Q: The target is a YggU-like protein from Sordariales: MSTQRALWFVASKASKKPSPQGTQGGTIYIHCHVKPGASKNREGVTSITDEAVEICVAAQAKEGEANKAVVKVLSEALNLPKSNLEITQGLKSRAKTIAVAAPGSWVGGSGGEAECLERVKTHLNKATEA

The starting antibody Fv, with heavy (HC) and light (LC) chains each numbered sequentially, is: VH: EVQLVESGGGLIQPGGSLRLSCVVSGFTVSDSKMSWIRQAPGKGLEWVSVIFRIGITHYADSVKGRFTISRDSSQNTLYLQMNSLRAEDTAVYYCARRDEDGTAWGQGTLVTVSS VL: DIQMTQSPSPLSASVGDRVTITCQASQDAYDELNWYQQKPGKAPKLLIHDASSLAAGVPSRFSGSGSGTDFTFTISSLQPEDIATYYCQQLYAFPTTFGGGTKVEIK

Structure prediction before any mutation:
């Protein structure tokens, strides 16, 4: 069965060294389908399915500009710095996986993974309404 | 100028441990996707491990659970901790910086695992 | 895992010949494929990135083409200094696997 999930979370196993900000709680993964070559005023998250987050960007697919635009769109949608995001799969594909370093405040408390994923869904759904 | 210099290779007995270092210059080690690739004598290239800018790691199945990739930004150095070494781990180990338009390689350090 | 099948291996050719090396991926790698040249005792050198883009400073006799599962590397006119082993690597999925290599020799 090759079912792709749009969102998932992997808890940090090796976060044993203290940092000035405390321990990161884990990594959020977002599977995206990217449509390049849209107008600038159409850039954004266009829909969310169980399998993928659909994103439009103005940049052309054959250069690194589309990747920068995807990171920018998701950074703005999630209200997280671009430095928290990195494309980990599909660098040259319209089907991309973006890893997000989850802020400790998103993962803290008893809800952990479920609360973090619900926060992500809330941010992304709000971005589609803009 | 981008430079990558590996060190820490040598002769070790099976079951032993080594830590490889890759000192980089011309960029900050934590700002790039960094990899270890190895090549057994007379053989082809084999990807070993990667660490992404945000700290995510992946490993080849042949080294999972035995090898650990890490980095230290204050020393601008990438590491590979190799435990429970086996004869088949004998290789030249290269560190590499991966970016969207290229890969820069170090010159490698030889690890020999022999009784 | 994506398996990379590289052929031929080895390859013998004369100076001036057109040399063609192929890599076949077991799954779609899109255009996320690099070609490297390695001379004995040296680190690999990037020649082609993203299936077809020539790396900086690389002579134009080297080229790459293909996408998806079928990739081709070409030396349009083999020169004596091109004697080396050539590798492909897919970069789409971890593990980012290499082809088995093609040692190019002079007849």

A: Every structure and binding outcome here is a computed prediction, not a measurement.

Q: What does HC Lys33→Ala do in CDR-H1?

A: Predicted binding is improved, and this candidate becomes the running best. Lysine only grazes target Glu86 and Ile87, and alanine just Glu86. Elsewhere, LC Glu32 gains hydrogen bonds to target Ser93 but stops packing against Leu91, and LC Tyr30 reaches target Ala95. Trimming the lysine may let the light chain settle better.

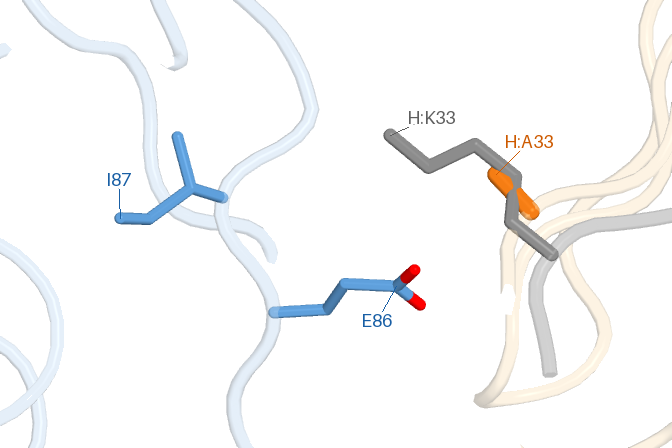
HC Lys33→Ala near target Glu86 and Ile87, with the old side chain gray, the new one orange and target residues blue. Each close-up shows one of several predicted models, with close polar atoms joined by dashes; the text follows the consensus of the predictions, so the two can differ.

Q: And LC Glu32→Trp, in CDR-L1?

A: Predicted affinity is far lower. Glutamate hydrogen-bonds to the target backbone at Leu91, Lys92 and Ser93, and to the Ser93 side chain. With tryptophan, no reliable binding pose emerges; its bulky ring probably cannot replace a carboxylate against this loop.

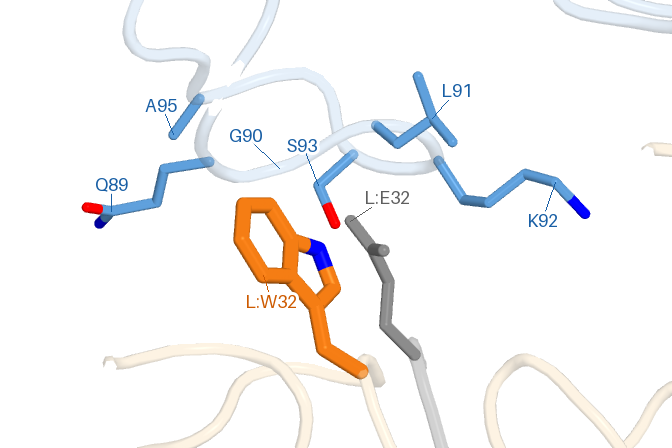
LC Glu32→Trp, overlaid on the earlier pose, with target Gln89 through Ser93 and Ala95.

Q: How does HC Ile56→Thr fare in CDR-H2?

A: It is predicted to be very harmful. Threonine keeps isoleucine's packing against target Thr27, adds a hydrogen bond to it and touches Tyr29. Contact with target Gln89 shifts from LC Tyr92 packing to LC Phe94 packing, and LC Glu32 loses its bonds to target Ser93. The distant losses may outweigh the local gains.

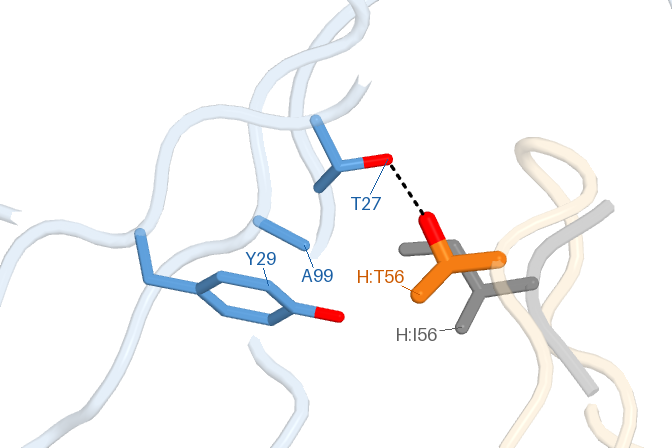
HC Ile56→Thr beside target Thr27, Tyr29 and Ala99.

Q: What about LC Tyr30→Gly, in CDR-L1?

A: Predicted binding is sharply reduced. Tyrosine lies against target Ser93 and Ala95, whereas the glycine candidate cannot be placed with confidence. Losing the ring likely removes packing and may loosen the loop carrying LC Glu32.

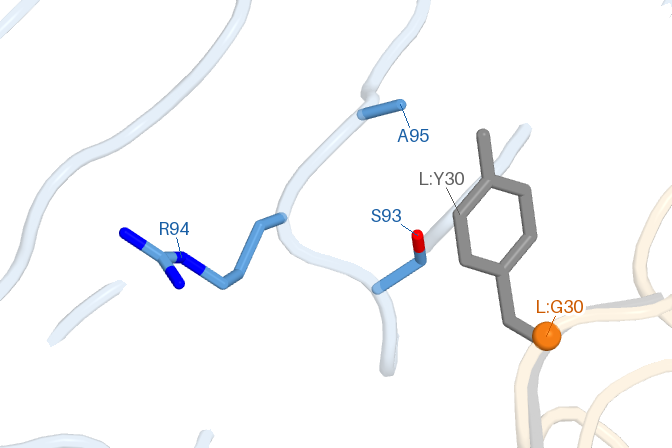
LC Tyr30→Gly near target Ser93, Arg94 and Ala95.

Q: What comes of LC Glu32→Thr + LC Tyr92→Asn?

A: The pair gives much lower predicted affinity. Threonine still meets target Lys92 but makes none of glutamate's hydrogen bonds. In CDR-L3, tyrosine covers target Gln89, Gly90, Ser93 and Ala95, hydrogen-bonding to all but Ser93, while asparagine only skims that surface. Either loss could be responsible.

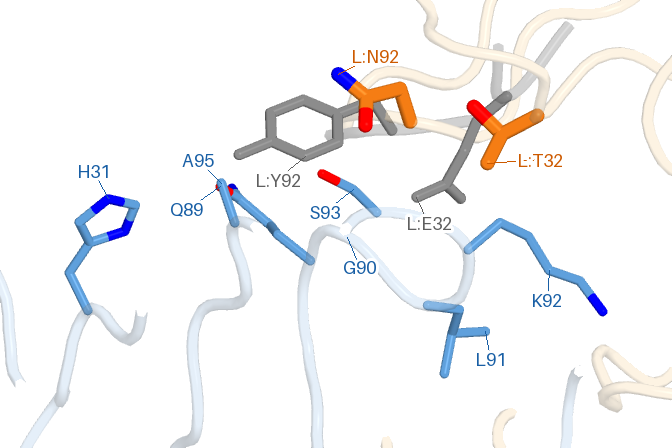
LC Glu32→Thr + LC Tyr92→Asn with target His31, Gln89 through Ser93, and Ala95.

Q: And HC Ile54→Arg + HC Glu100→Asn?

A: Together they are predicted to be very harmful, leaving no dependable pose. In the running best, HC Ile54 of CDR-H2 rests against target Glu86 and Ala99, and HC Glu100 of CDR-H3 hydrogen-bonds to target Asn67. Arginine may crowd the first site, or the shorter asparagine may miss the second; their effects cannot be separated.

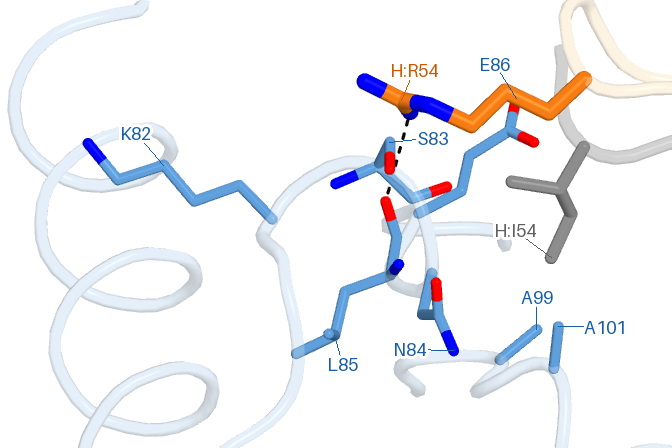
HC Ile54→Arg near target Lys82 through Glu86, Ala99 and Ala101.

Q: What happens with LC Tyr30→Trp?

A: Predicted binding is greatly reduced. Tryptophan contacts target Ser93 and Ala95 just as tyrosine does, and HC Arg98 even gains a hydrogen bond to the backbone of target Ile87. The contacts do not explain the drop.

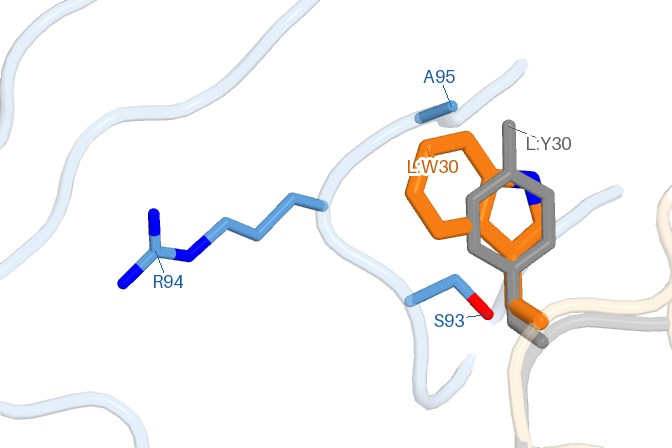
LC Tyr30→Trp beside target Ser93, Arg94 and Ala95.

Q: How about HC Asp99→Asn, in CDR-H3?

A: This change is predicted to be helpful and joins HC Ala33 in the running best. Both residues only brush target Leu91 and Lys92, so the contacts offer no reason. Removing a negative charge next to HC Glu100 might favor the loop's bound shape.

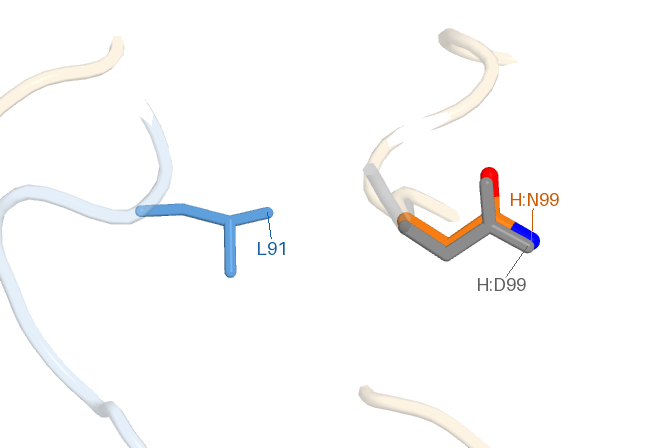
HC Asp99→Asn near target Leu91.

Q: What do HC His58→Lys + LC Ser52→Thr do?

A: Predicted affinity is higher, and both are carried forward. Histidine in CDR-H2 grazes target Tyr29, while lysine makes no lasting contact, nor does either residue at the CDR-L2 position. HC Arg98, however, gains a salt bridge with target Glu86. The benefit appears indirect and cannot be assigned to either change alone.

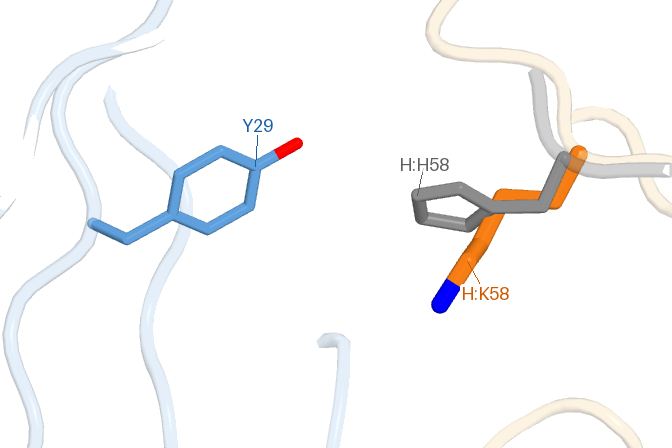
HC His58→Lys near target Tyr29.

Q: And LC Glu32→Asp?

A: Predicted binding is reduced. Of glutamate's contacts along target Gly90 through Ser93, aspartate retains only those with Lys92. HC Arg98 also loses its links to target Glu86 and Ile87, and LC Tyr92 its hydrogen bond to target Gln89. Aspartate has the same charge but is one carbon shorter, which suggests that reach matters.

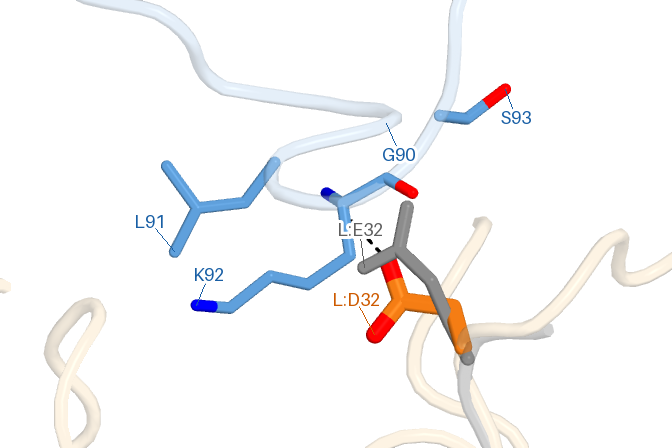
LC Glu32→Asp with target Gly90, Leu91, Lys92 and Ser93.

Q: How does HC Arg53→Lys fare in CDR-H2?

A: Predicted binding is essentially unchanged, and the running best keeps arginine. Lysine gives up the hydrogen bonds to the backbone of target Ser83 and Leu85, but still packs against target Glu86 and bonds to it through its own backbone. The bonds from arginine's tip therefore seem dispensable.

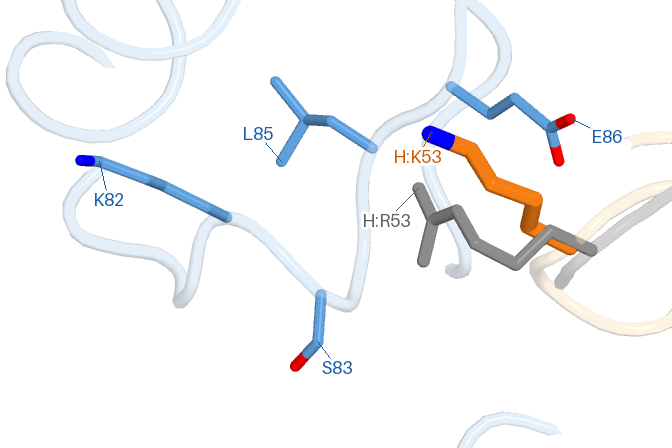
HC Arg53→Lys near target Lys82, Ser83, Leu85 and Glu86.

Q: What about HC Ala33→Gly + HC Ile54→Gln?

A: This candidate has far lower predicted affinity and no trustworthy pose. Alanine scarcely meets target Glu86, whereas isoleucine bonds to it through its backbone and packs against both it and Ala99. Polar glutamine may suit that spot poorly, or glycine may make CDR-H1 too flexible.

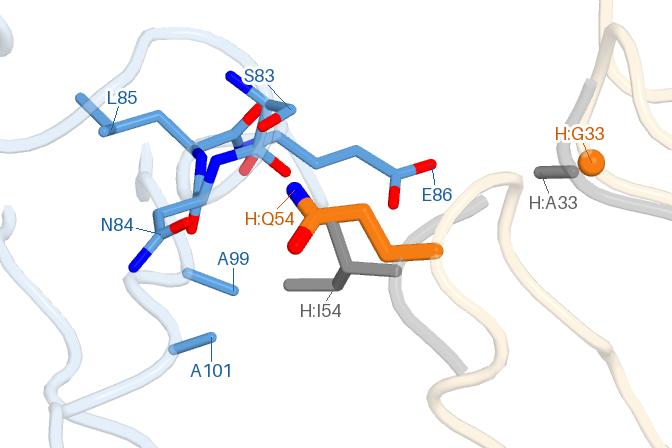
HC Ala33→Gly + HC Ile54→Gln with target Ser83 through Glu86, Ala99 and Ala101.

Q: What does HC Phe52→Asn do in CDR-H2?

A: It is predicted to be severely harmful. Phenylalanine lies across target Glu86 and Thr88, and with asparagine the complex has no convincing arrangement. A small polar side chain probably cannot cover this face of the strand as the ring does.

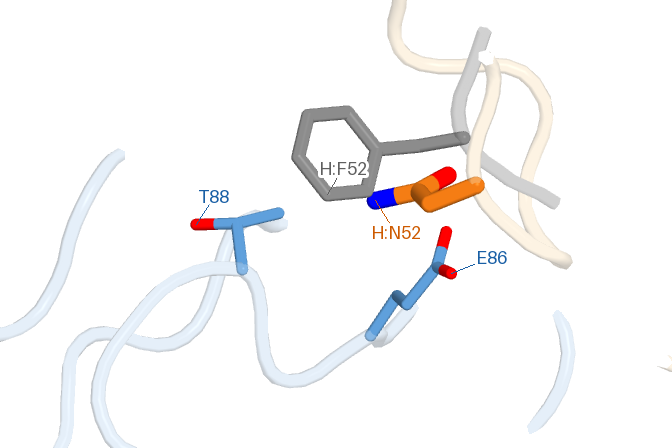
HC Phe52→Asn, overlaid on the earlier pose, with target Glu86 and Thr88.

Q: And HC Glu100→Tyr + LC Tyr92→Leu?

A: Predicted binding is strongly reduced, and the pose becomes uncertain. The pair removes the glutamate that bonds to target Asn67 and touches Leu91, along with the tyrosine that bonds to target Gln89, Gly90 and Ala95. Lost side-chain hydrogen bonds or poor fit could explain it, at either site.

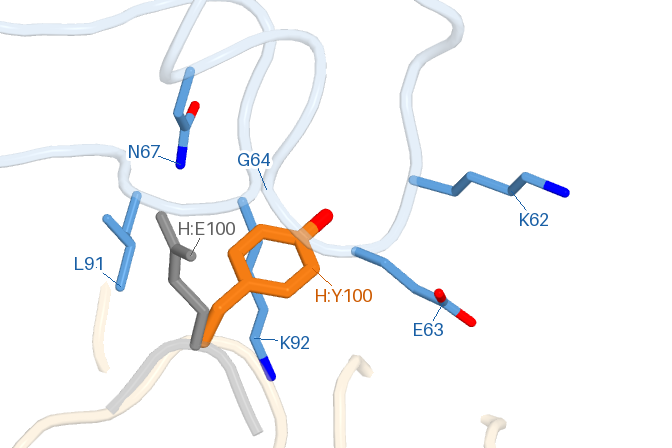
HC Glu100→Tyr near target Lys62 through Gly64, Asn67, Leu91 and Lys92.

Q: Which design is best overall?

A: The one carrying HC Lys33→Ala + HC His58→Lys + HC Asp99→Asn + LC Ser52→Thr. Its predicted affinity is far higher than the starting design's, and its interface is modelled with confidence.

Its sequence is: VH: EVQLVESGGGLIQPGGSLRLSCVVSGFTVSDSAMSWIRQAPGKGLEWVSVIFRIGITKYADSVKGRFTISRDSSQNTLYLQMNSLRAEDTAVYYCARRNEDGTAWGQGTLVTVSS VL: DIQMTQSPSPLSASVGDRVTITCQASQDAYDELNWYQQKPGKAPKLLIHDATSLAAGVPSRFSGSGSGTDFTFTISSLQPEDIATYYCQQLYAFPTTFGGGTKVEIK

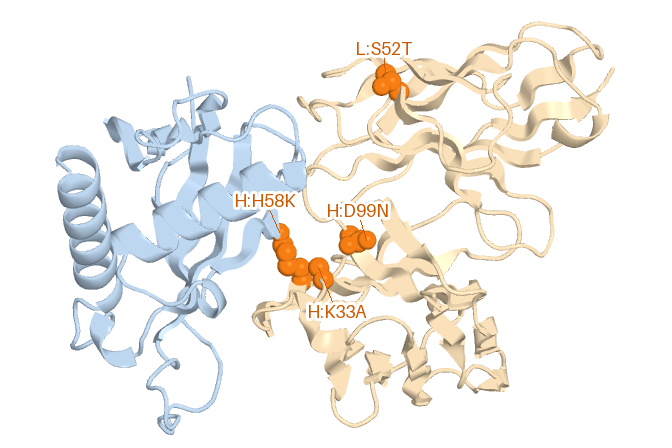
The whole final complex, with the target pale blue, the binder pale orange and side chains that differ from the start as orange spheres.

Q: What does this target want from a binder?

A: The predictions favor a grip along the target's strand and loop from Glu86 to Ala95. At the loop, that means glutamate at LC position 32, long enough to bond to several backbone groups, flanked by LC Tyr30 and LC Tyr92, with LC Asp50 forming a salt bridge to target Lys92. At the strands, it means aromatic HC Phe52, hydrophobic HC Ile54 and HC Ile56, and positive HC Arg98 facing target Glu86. HC Glu100 adds a bond to target Asn67, and HC position 53 accepts arginine or lysine. The case for HC Ile54, HC Glu100 and LC Tyr92 comes from paired changes, and that for HC Arg98 and LC Asp50 from contacts alone.

Predicted gains come from positions with little direct contact, such as a small residue at HC position 33 and a neutral one at HC position 99. The predictions argue against shortening or enlarging LC Glu32 or LC Tyr30, even with similar chemistry, and against putting small polar side chains in place of HC Phe52 or HC Ile56.